A tyrosine on one helix of a bacterial DNA-binding protein sat where two helices of a 67-residue minibinder came together, with side chains from both gathered around its ring. That bacterial protein was the target. Every structure and binding outcome described here was computed, and none was measured.

Target sequence: MPQSKILVDTNAYLRLAKTISPLLFVPFGDNEYCLYILPELNDELGTRKLQSKFPWVDDEEFSENRKHFPQIGRKQKKSIQQTFEYVWDHVQTELPGPSRVDTWYIAYALELGVPVVTDDQDMTKLAIAFEARVMPTLELLKIMLDCGHTDMLTINGLIEYWKYFSDMPANFKADYQRLFGDQ

Starting binder sequence: MSKEELEKVEKEIREILKRYKKENPGKKSSKEDVLPYVFRALYEKGFDPDETPKEIMDRLVEEFLSQ

Modelled complex:
Amino acid sequence: MPQSKILVDTNAYLRLAKTISPLLFVPFGDNEYCLYILPELNDELGTRKLQSKFPWVDDEEFSENRKHFPQIGRKQKKSIQQTFEYVWDHVQTELPGPSRVDTWYIAYALELGVPVVTDDQDMTKLAIAFEARVMPTLELLKIMLDCGHTDMLTINGLIEYWKYFSDMPANFKADYQRLFGDQ
Amino acid sequence: MSKEELEKVEKEIREILKRYKKENPGKKSSKEDVLPYVFRALYEKGFDPDETPKEIMDRLVEEFLSQ
């Protein structure tokens, strides 16, 4: 039974990984969901600004967890590269805003046929333009909850932590009501 | 929030931090480790973390981390 792979963007990773640990490469649920970040994300995580705000990012536990990524054959890697160049040209000419890493996420999502977790409006617009699947961070949490991979006490604690640091995901209020309104 | 309610929640946070220390002996913890645990435990005990003044939470957690 093949894994149901989900790619997690930078901000979703930073919002989840410390509390739901290990976050990546842990199969869960009957569909065998499994979370990954892209290798290309390391450039963003290595910035001095992110390291000062999230010093845990460089701890061995987390850096080793990020190294897990599915094996990609040479032909598929070439297709991903070609898709990246096509999408990146569109970003530079038609849809400015998304970063190179955002563009890699869309390219991998398209070629692997997997969704991306993001709360970023620029990445969402890019995904819509290329028909890549996206979901907000709260939707990933709902999937985890429904699979028994987490619980509401953990989710509520995480939300209060985000409130404490003024780091709520975009569209939080609407997404929370839609996904957790009965909780 | 009354003085009695503040004293009750402060006592509760101190008990939660003691429990955290028992469960994580010798661990070098950060705010990122401790705060989600405290918020989860407050919900578990029926407290609303939104009603706890941030200054009280900051003080108690910083005292704990400095030990």

The tyrosine was the target's Y164, part of an aromatic patch with Y161 and F165. The binder's second helix ran across this patch and on toward the target's L153, while a loop and the third helix met the target's E160, K163 and Y164. Each step altered the working design, meaning the best binder up to that point.

Step 1 swapped Y to N at position 43, where the second helix had rested a ring against the target's N156 and E160 and hydrogen-bonded to E160. Predicted binding was reduced. The variant could not be placed reliably, though a short polar side chain probably covered this surface poorly. The binder kept Y43.

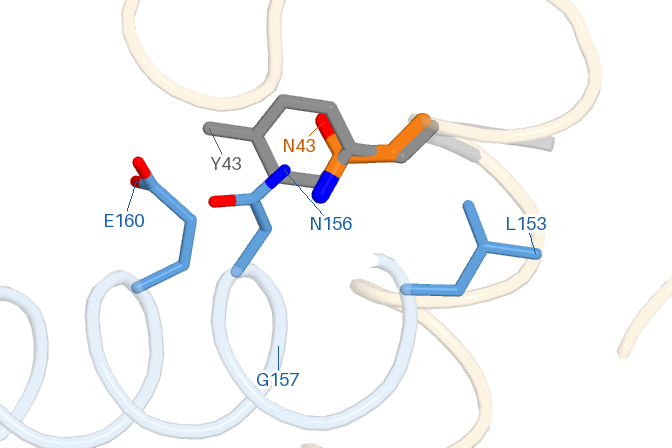
Y to N at position 43, with the old side chain in gray, the new one in orange, and the target's L153, N156, G157 and E160 in blue. Here and below, any dashes link polar atoms that lie close in one sampled model; a bond that most other predictions lack is treated as absent in the text.

In step 2 the swap was M to R at position 57, a third-helix methionine that had leaned on the target's Y164. This was a large predicted loss, and it was discarded. No trustworthy complex emerged, perhaps because a charge had landed where the ring needed a nonpolar neighbor.

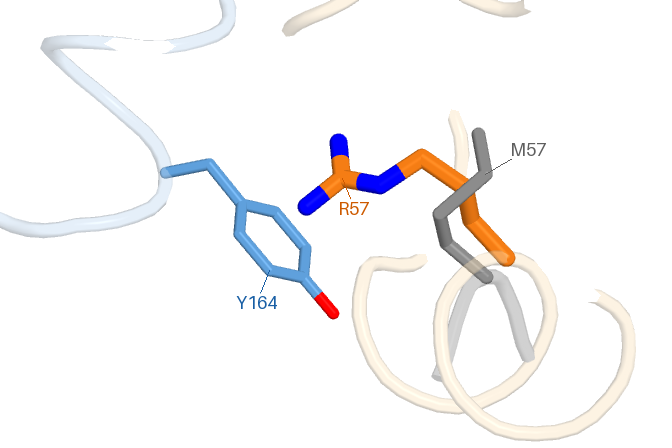
M to R at position 57, overlaid on the earlier design's pose beside the target's Y164.

Step 3 tried L to R at position 35, where leucine had nestled among the target's Y161, Y164 and F165. The variant scored far below the starting design, so leucine stayed. Its binding geometry was uncertain, but burying a charge in this aromatic patch was plausibly expensive.

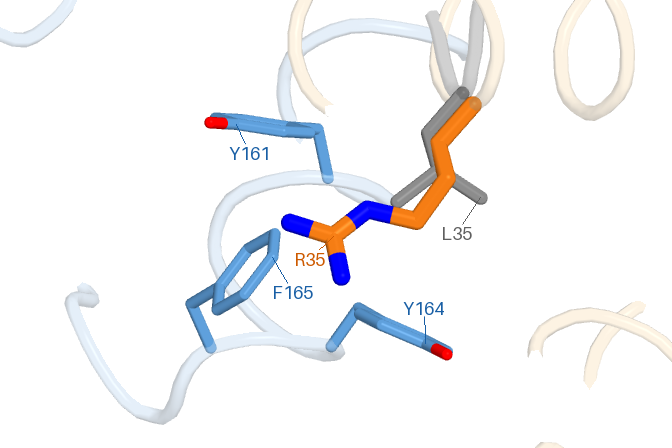
L to R at position 35, with the target's Y161, Y164 and F165.

Step 4 paired E to D at position 32 with P to I at position 36. Both original second-helix residues had touched the target's Y161, and the glutamate had also reached W56. Predicted binding was essentially unchanged, and neither swap was kept. The aspartate hydrogen-bonded to the target's Y161, while the isoleucine met K18, T19 and Y161. The swaps may each have been neutral, or they may have cancelled out.

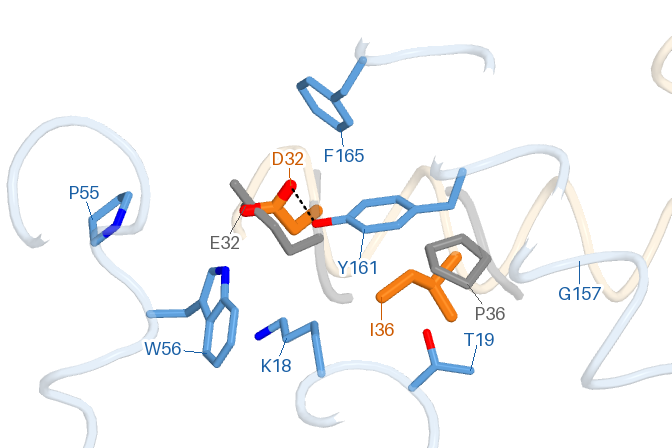
E to D at position 32 and P to I at position 36, near the target's K18, T19, W56 and Y161.

Step 5 changed P to F at position 36, again replacing the proline that lay against the target's Y161. This variant was expected to be a stronger binder, and it became the working design. The new ring reached the target's T19, T154, G157 and L158. Glycine has no side chain, so G157 probably left a hollow that phenylalanine could fill. Nearby, the binder's F39 gave up its own contact with that glycine.

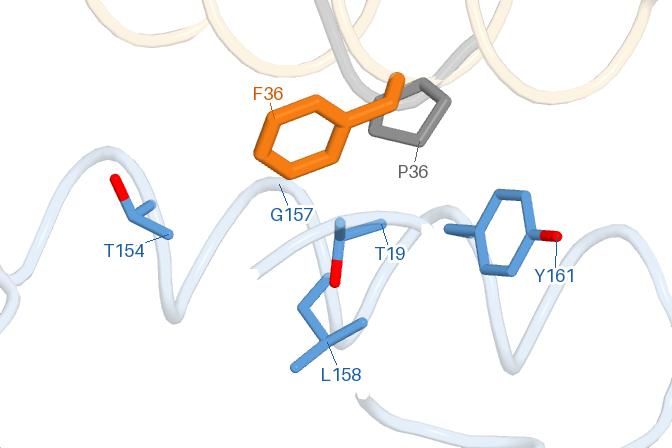
P to F at position 36, with the target's T19, T154, G157, L158 and Y161.

Step 6 combined R to H at position 40 with K to Y at position 54. The arginine had formed a salt bridge with the target's D151 and touched L153, while the lysine had lain against Y164. The pair came out far behind in the prediction and was dropped. With no dependable structure, losing the salt bridge was only one possible cause, and neither swap could be singled out.

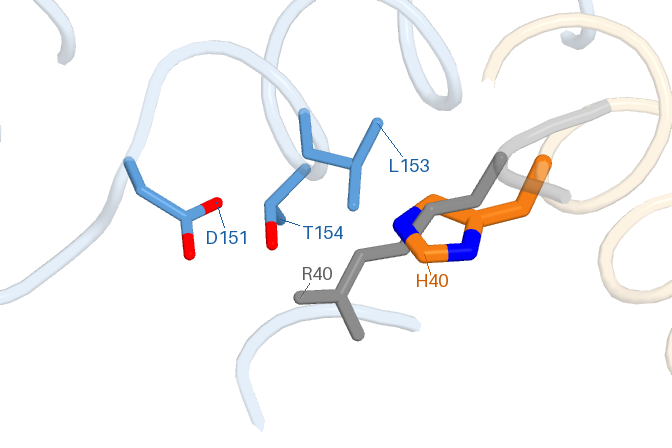
R to H at position 40, with the target's D151, L153 and T154.

In step 7, F to I at position 36 replaced the ring that touched the target's T19, T154, G157 and L158. The result was a predicted loss, and phenylalanine remained. Isoleucine contacted only the target's Y161, suggesting that being hydrophobic was not enough here without the ring's reach.

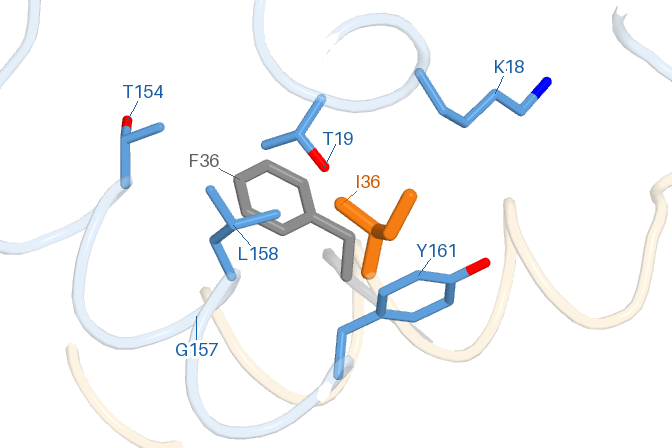
F to I at position 36, among target residues including T19, T154, G157, L158 and Y161.

Step 8 swapped E to T at position 32, where glutamate now rested on the target's Y161 and F165. It scored below the working design and was set aside. Threonine touched the target's K18 and hydrogen-bonded to Y161, but missed F165. These contacts gave no clear explanation, although threonine's branching close to the backbone often suits a helix poorly.

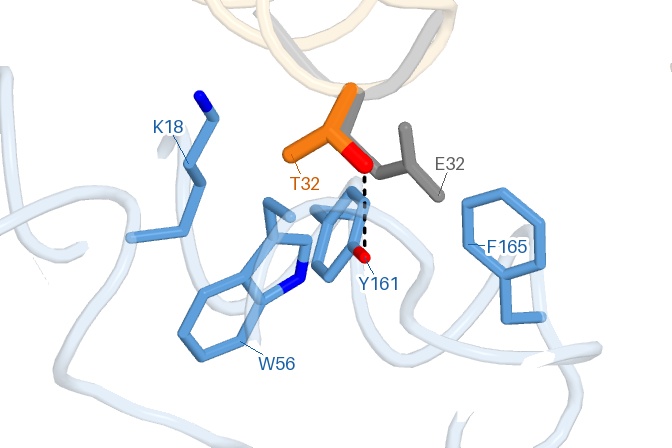
E to T at position 32, with the target's K18, W56, Y161 and F165.

Step 9 tried L to Y at position 35, whose leucine was then touching the target's Y164 and F165. Predicted binding improved, and the tyrosine was carried forward. It held those contacts and added the target's Y161, while the binder's K54 gained a backbone hydrogen bond with the target's Y164. A broad, uncharged ring may have fitted the aromatic patch in a way arginine could not.

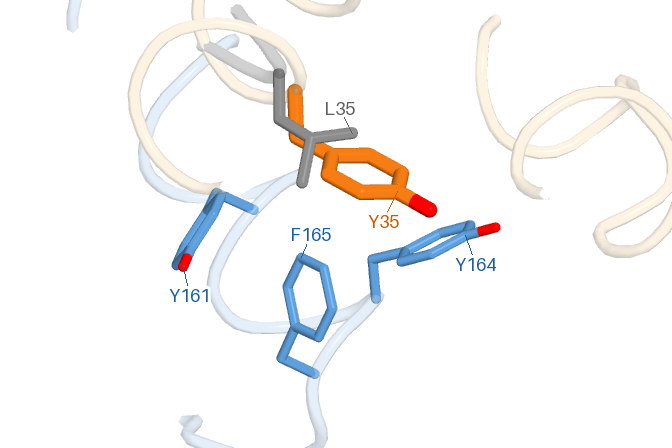
L to Y at position 35, beside the target's Y161, Y164 and F165.

Step 10 made two swaps, E to R at position 32 and E to R at position 44. These glutamates had touched the target's Y161 and L153, respectively. The variant was expected to be a much weaker binder and was not kept. Both contacts survived, and the binder's R32 also met the target's K18. Bringing those positive charges together may have hurt, but the paired swaps left the cause open.

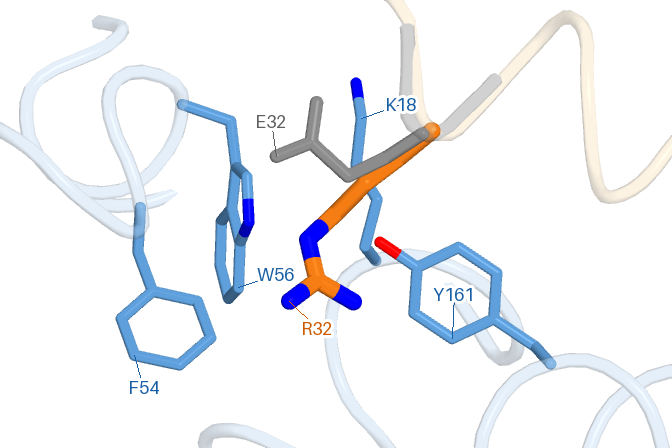
E to R at position 32, with the target's K18, F54, W56 and Y161.

Step 11 swapped Y to L at position 43, where tyrosine had covered the target's N156, G157 and E160 and hydrogen-bonded to E160. Leucine came out ahead in the prediction and joined the working design. It still touched the target's N156 and E160, and the binder's D50 now pressed against the target's K163. Given the earlier asparagine result, nonpolar bulk on a helix-friendly residue seemed to matter more than the hydrogen bond.

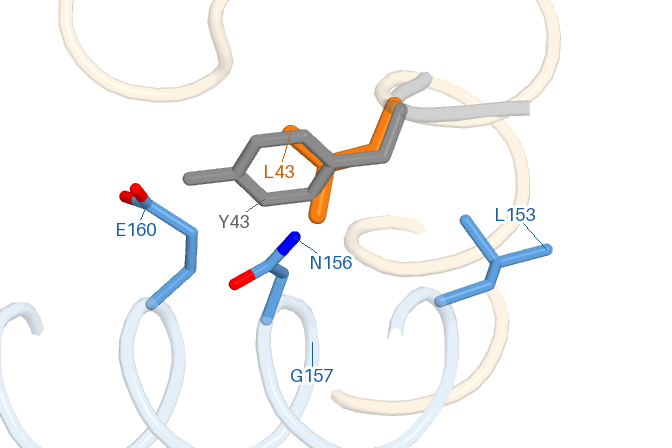
Y to L at position 43, with the target's L153, N156, G157 and E160.

In step 12, E to G at position 32 removed a side chain that had lain on the target's Y161. The variant scored about level with the working design, which kept its glutamate. Glycine only grazed that tyrosine, and the binder's K31 lost touch with the target's F165. The glutamate's packing therefore seemed dispensable, and threonine's earlier loss more likely reflected something it had introduced.

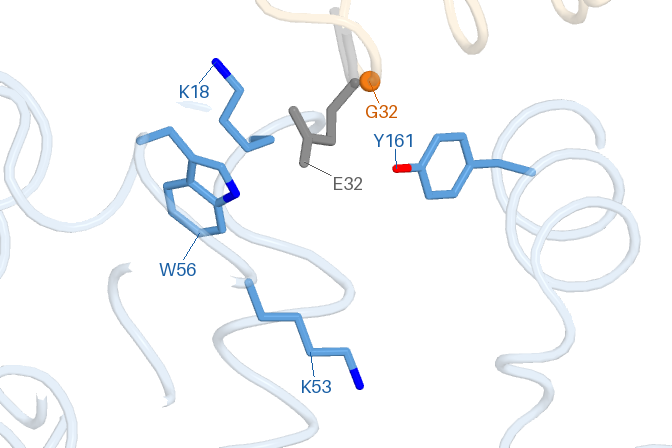
E to G at position 32, with the target's K18, K53, W56 and Y161.

Step 13 joined Y to L at position 35 with D to S at position 50. The tyrosine had spanned the target's aromatic patch, while the loop aspartate had formed a salt bridge with the target's K163 but sat near the negatively charged E160. Together they brought a predicted gain, and both were kept.

Leucine again touched the target's Y164 and F165, and serine made a backbone hydrogen bond with E160. Elsewhere, the binder's R40 lost its salt bridge to the target's D151. Since leucine had earlier trailed tyrosine, relief of charge repulsion in the loop was a plausible explanation, though the serine was never tested alone.

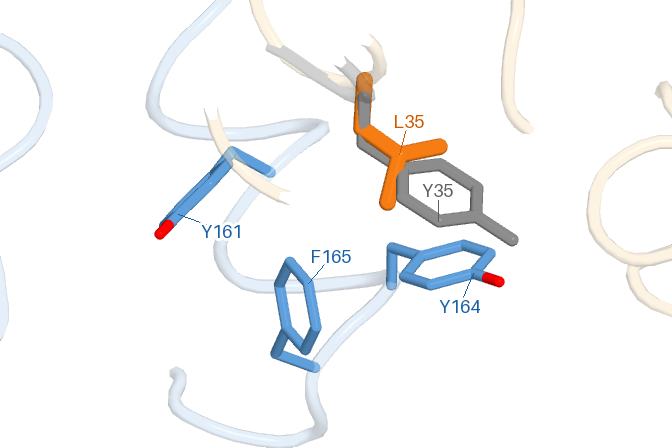
Y to L at position 35, with the target's Y161, Y164 and F165.

Step 14 changed S to N at position 30, a loop residue that had hydrogen-bonded to the target's K18. Predicted binding was reduced, so serine stayed. Asparagine made only glancing contact with the lysine, perhaps because its longer side chain could not reproduce the bond's geometry.

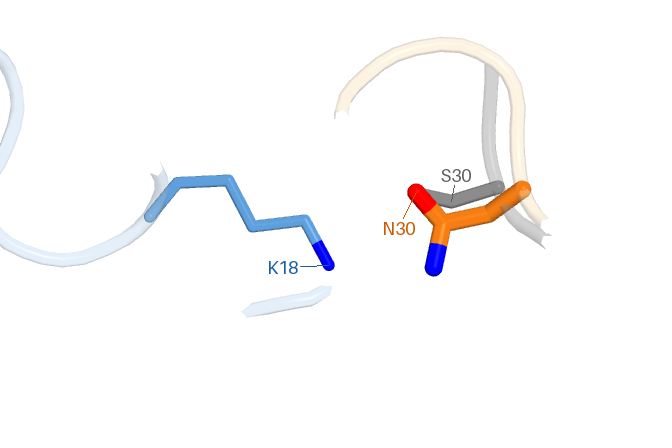
S to N at position 30, beside the target's K18.

Step 15 tried E to K at position 44, reversing the charge of a residue that leaned on the target's L153. The prediction showed no real change, and glutamate was retained. Lysine made the same contact, which suggested that the side chain's carbon stem mattered more than its charge. It also hinted that position 32 had been the larger problem in step 10, although lysine is an imperfect stand-in for arginine.

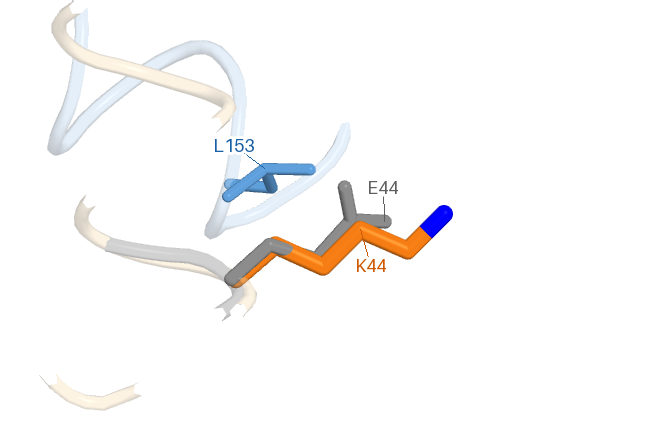
E to K at position 44, beside the target's L153.

Step 16 swapped F to Q at position 39, where a ring in the middle of the second helix had sat against the target's E160, Y161 and Y164. The variant scored far below the working design and was discarded. Glutamine still touched E160 and hydrogen-bonded to the backbone of Y161, but no longer packed against either target tyrosine. The binder's S30 and E32 also lost their contacts with the target's K18. A new polar bond apparently could not repay the lost aromatic packing.

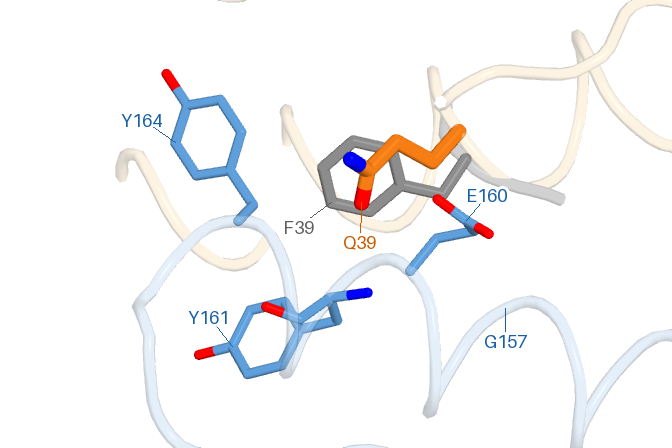
F to Q at position 39, with the target's G157, E160, Y161 and Y164.

The best design overall was the one from step 13, which was expected to be a much stronger binder than the start and had a confidently predicted interface. It carried P to F at position 36, Y to L at position 43 and D to S at position 50, with position 35 back at its original leucine.

Final binder sequence: MSKEELEKVEKEIREILKRYKKENPGKKSSKEDVLFYVFRALLEKGFDPSETPKEIMDRLVEEFLSQ

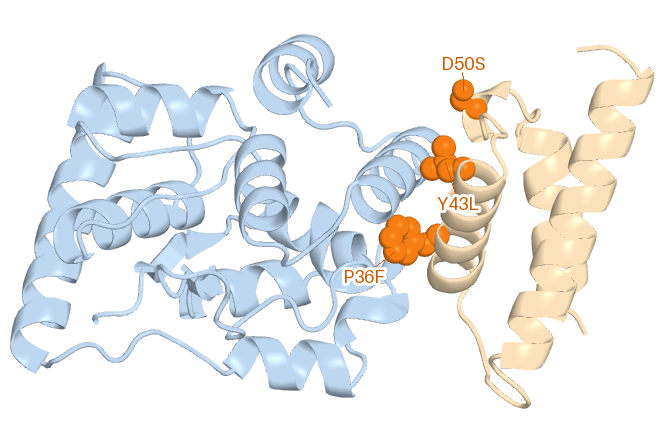
The final complex, with the target in pale blue, the binder in pale orange, and side chains that differ from the start as orange spheres.

Against this target, the predictions favored a hydrophobic face along the binder's second helix. That meant leucine or tyrosine at position 35 against the target's aromatic patch, phenylalanine at 36 reaching toward G157 and L158, phenylalanine at 39 against Y161 and Y164, and leucine at 43 beside N156. From the third helix, methionine at 57 gave the target's Y164 another nonpolar neighbor.

At the edges, they favored small polar residues: serine at binder position 30 for the target's K18 and, less certainly, serine in place of an acid at 50, near the target's E160. Binder position 32 tolerated glycine but fared worse with threonine, and 44 accepted either glutamate or lysine. The predictions argued against arginine at 35 or 57, polar amides at 39 or 43, and smaller side chains at 36. They also disfavored arginines at both 32 and 44, and histidine at 40 together with tyrosine at 54, though those swaps were judged only as pairs.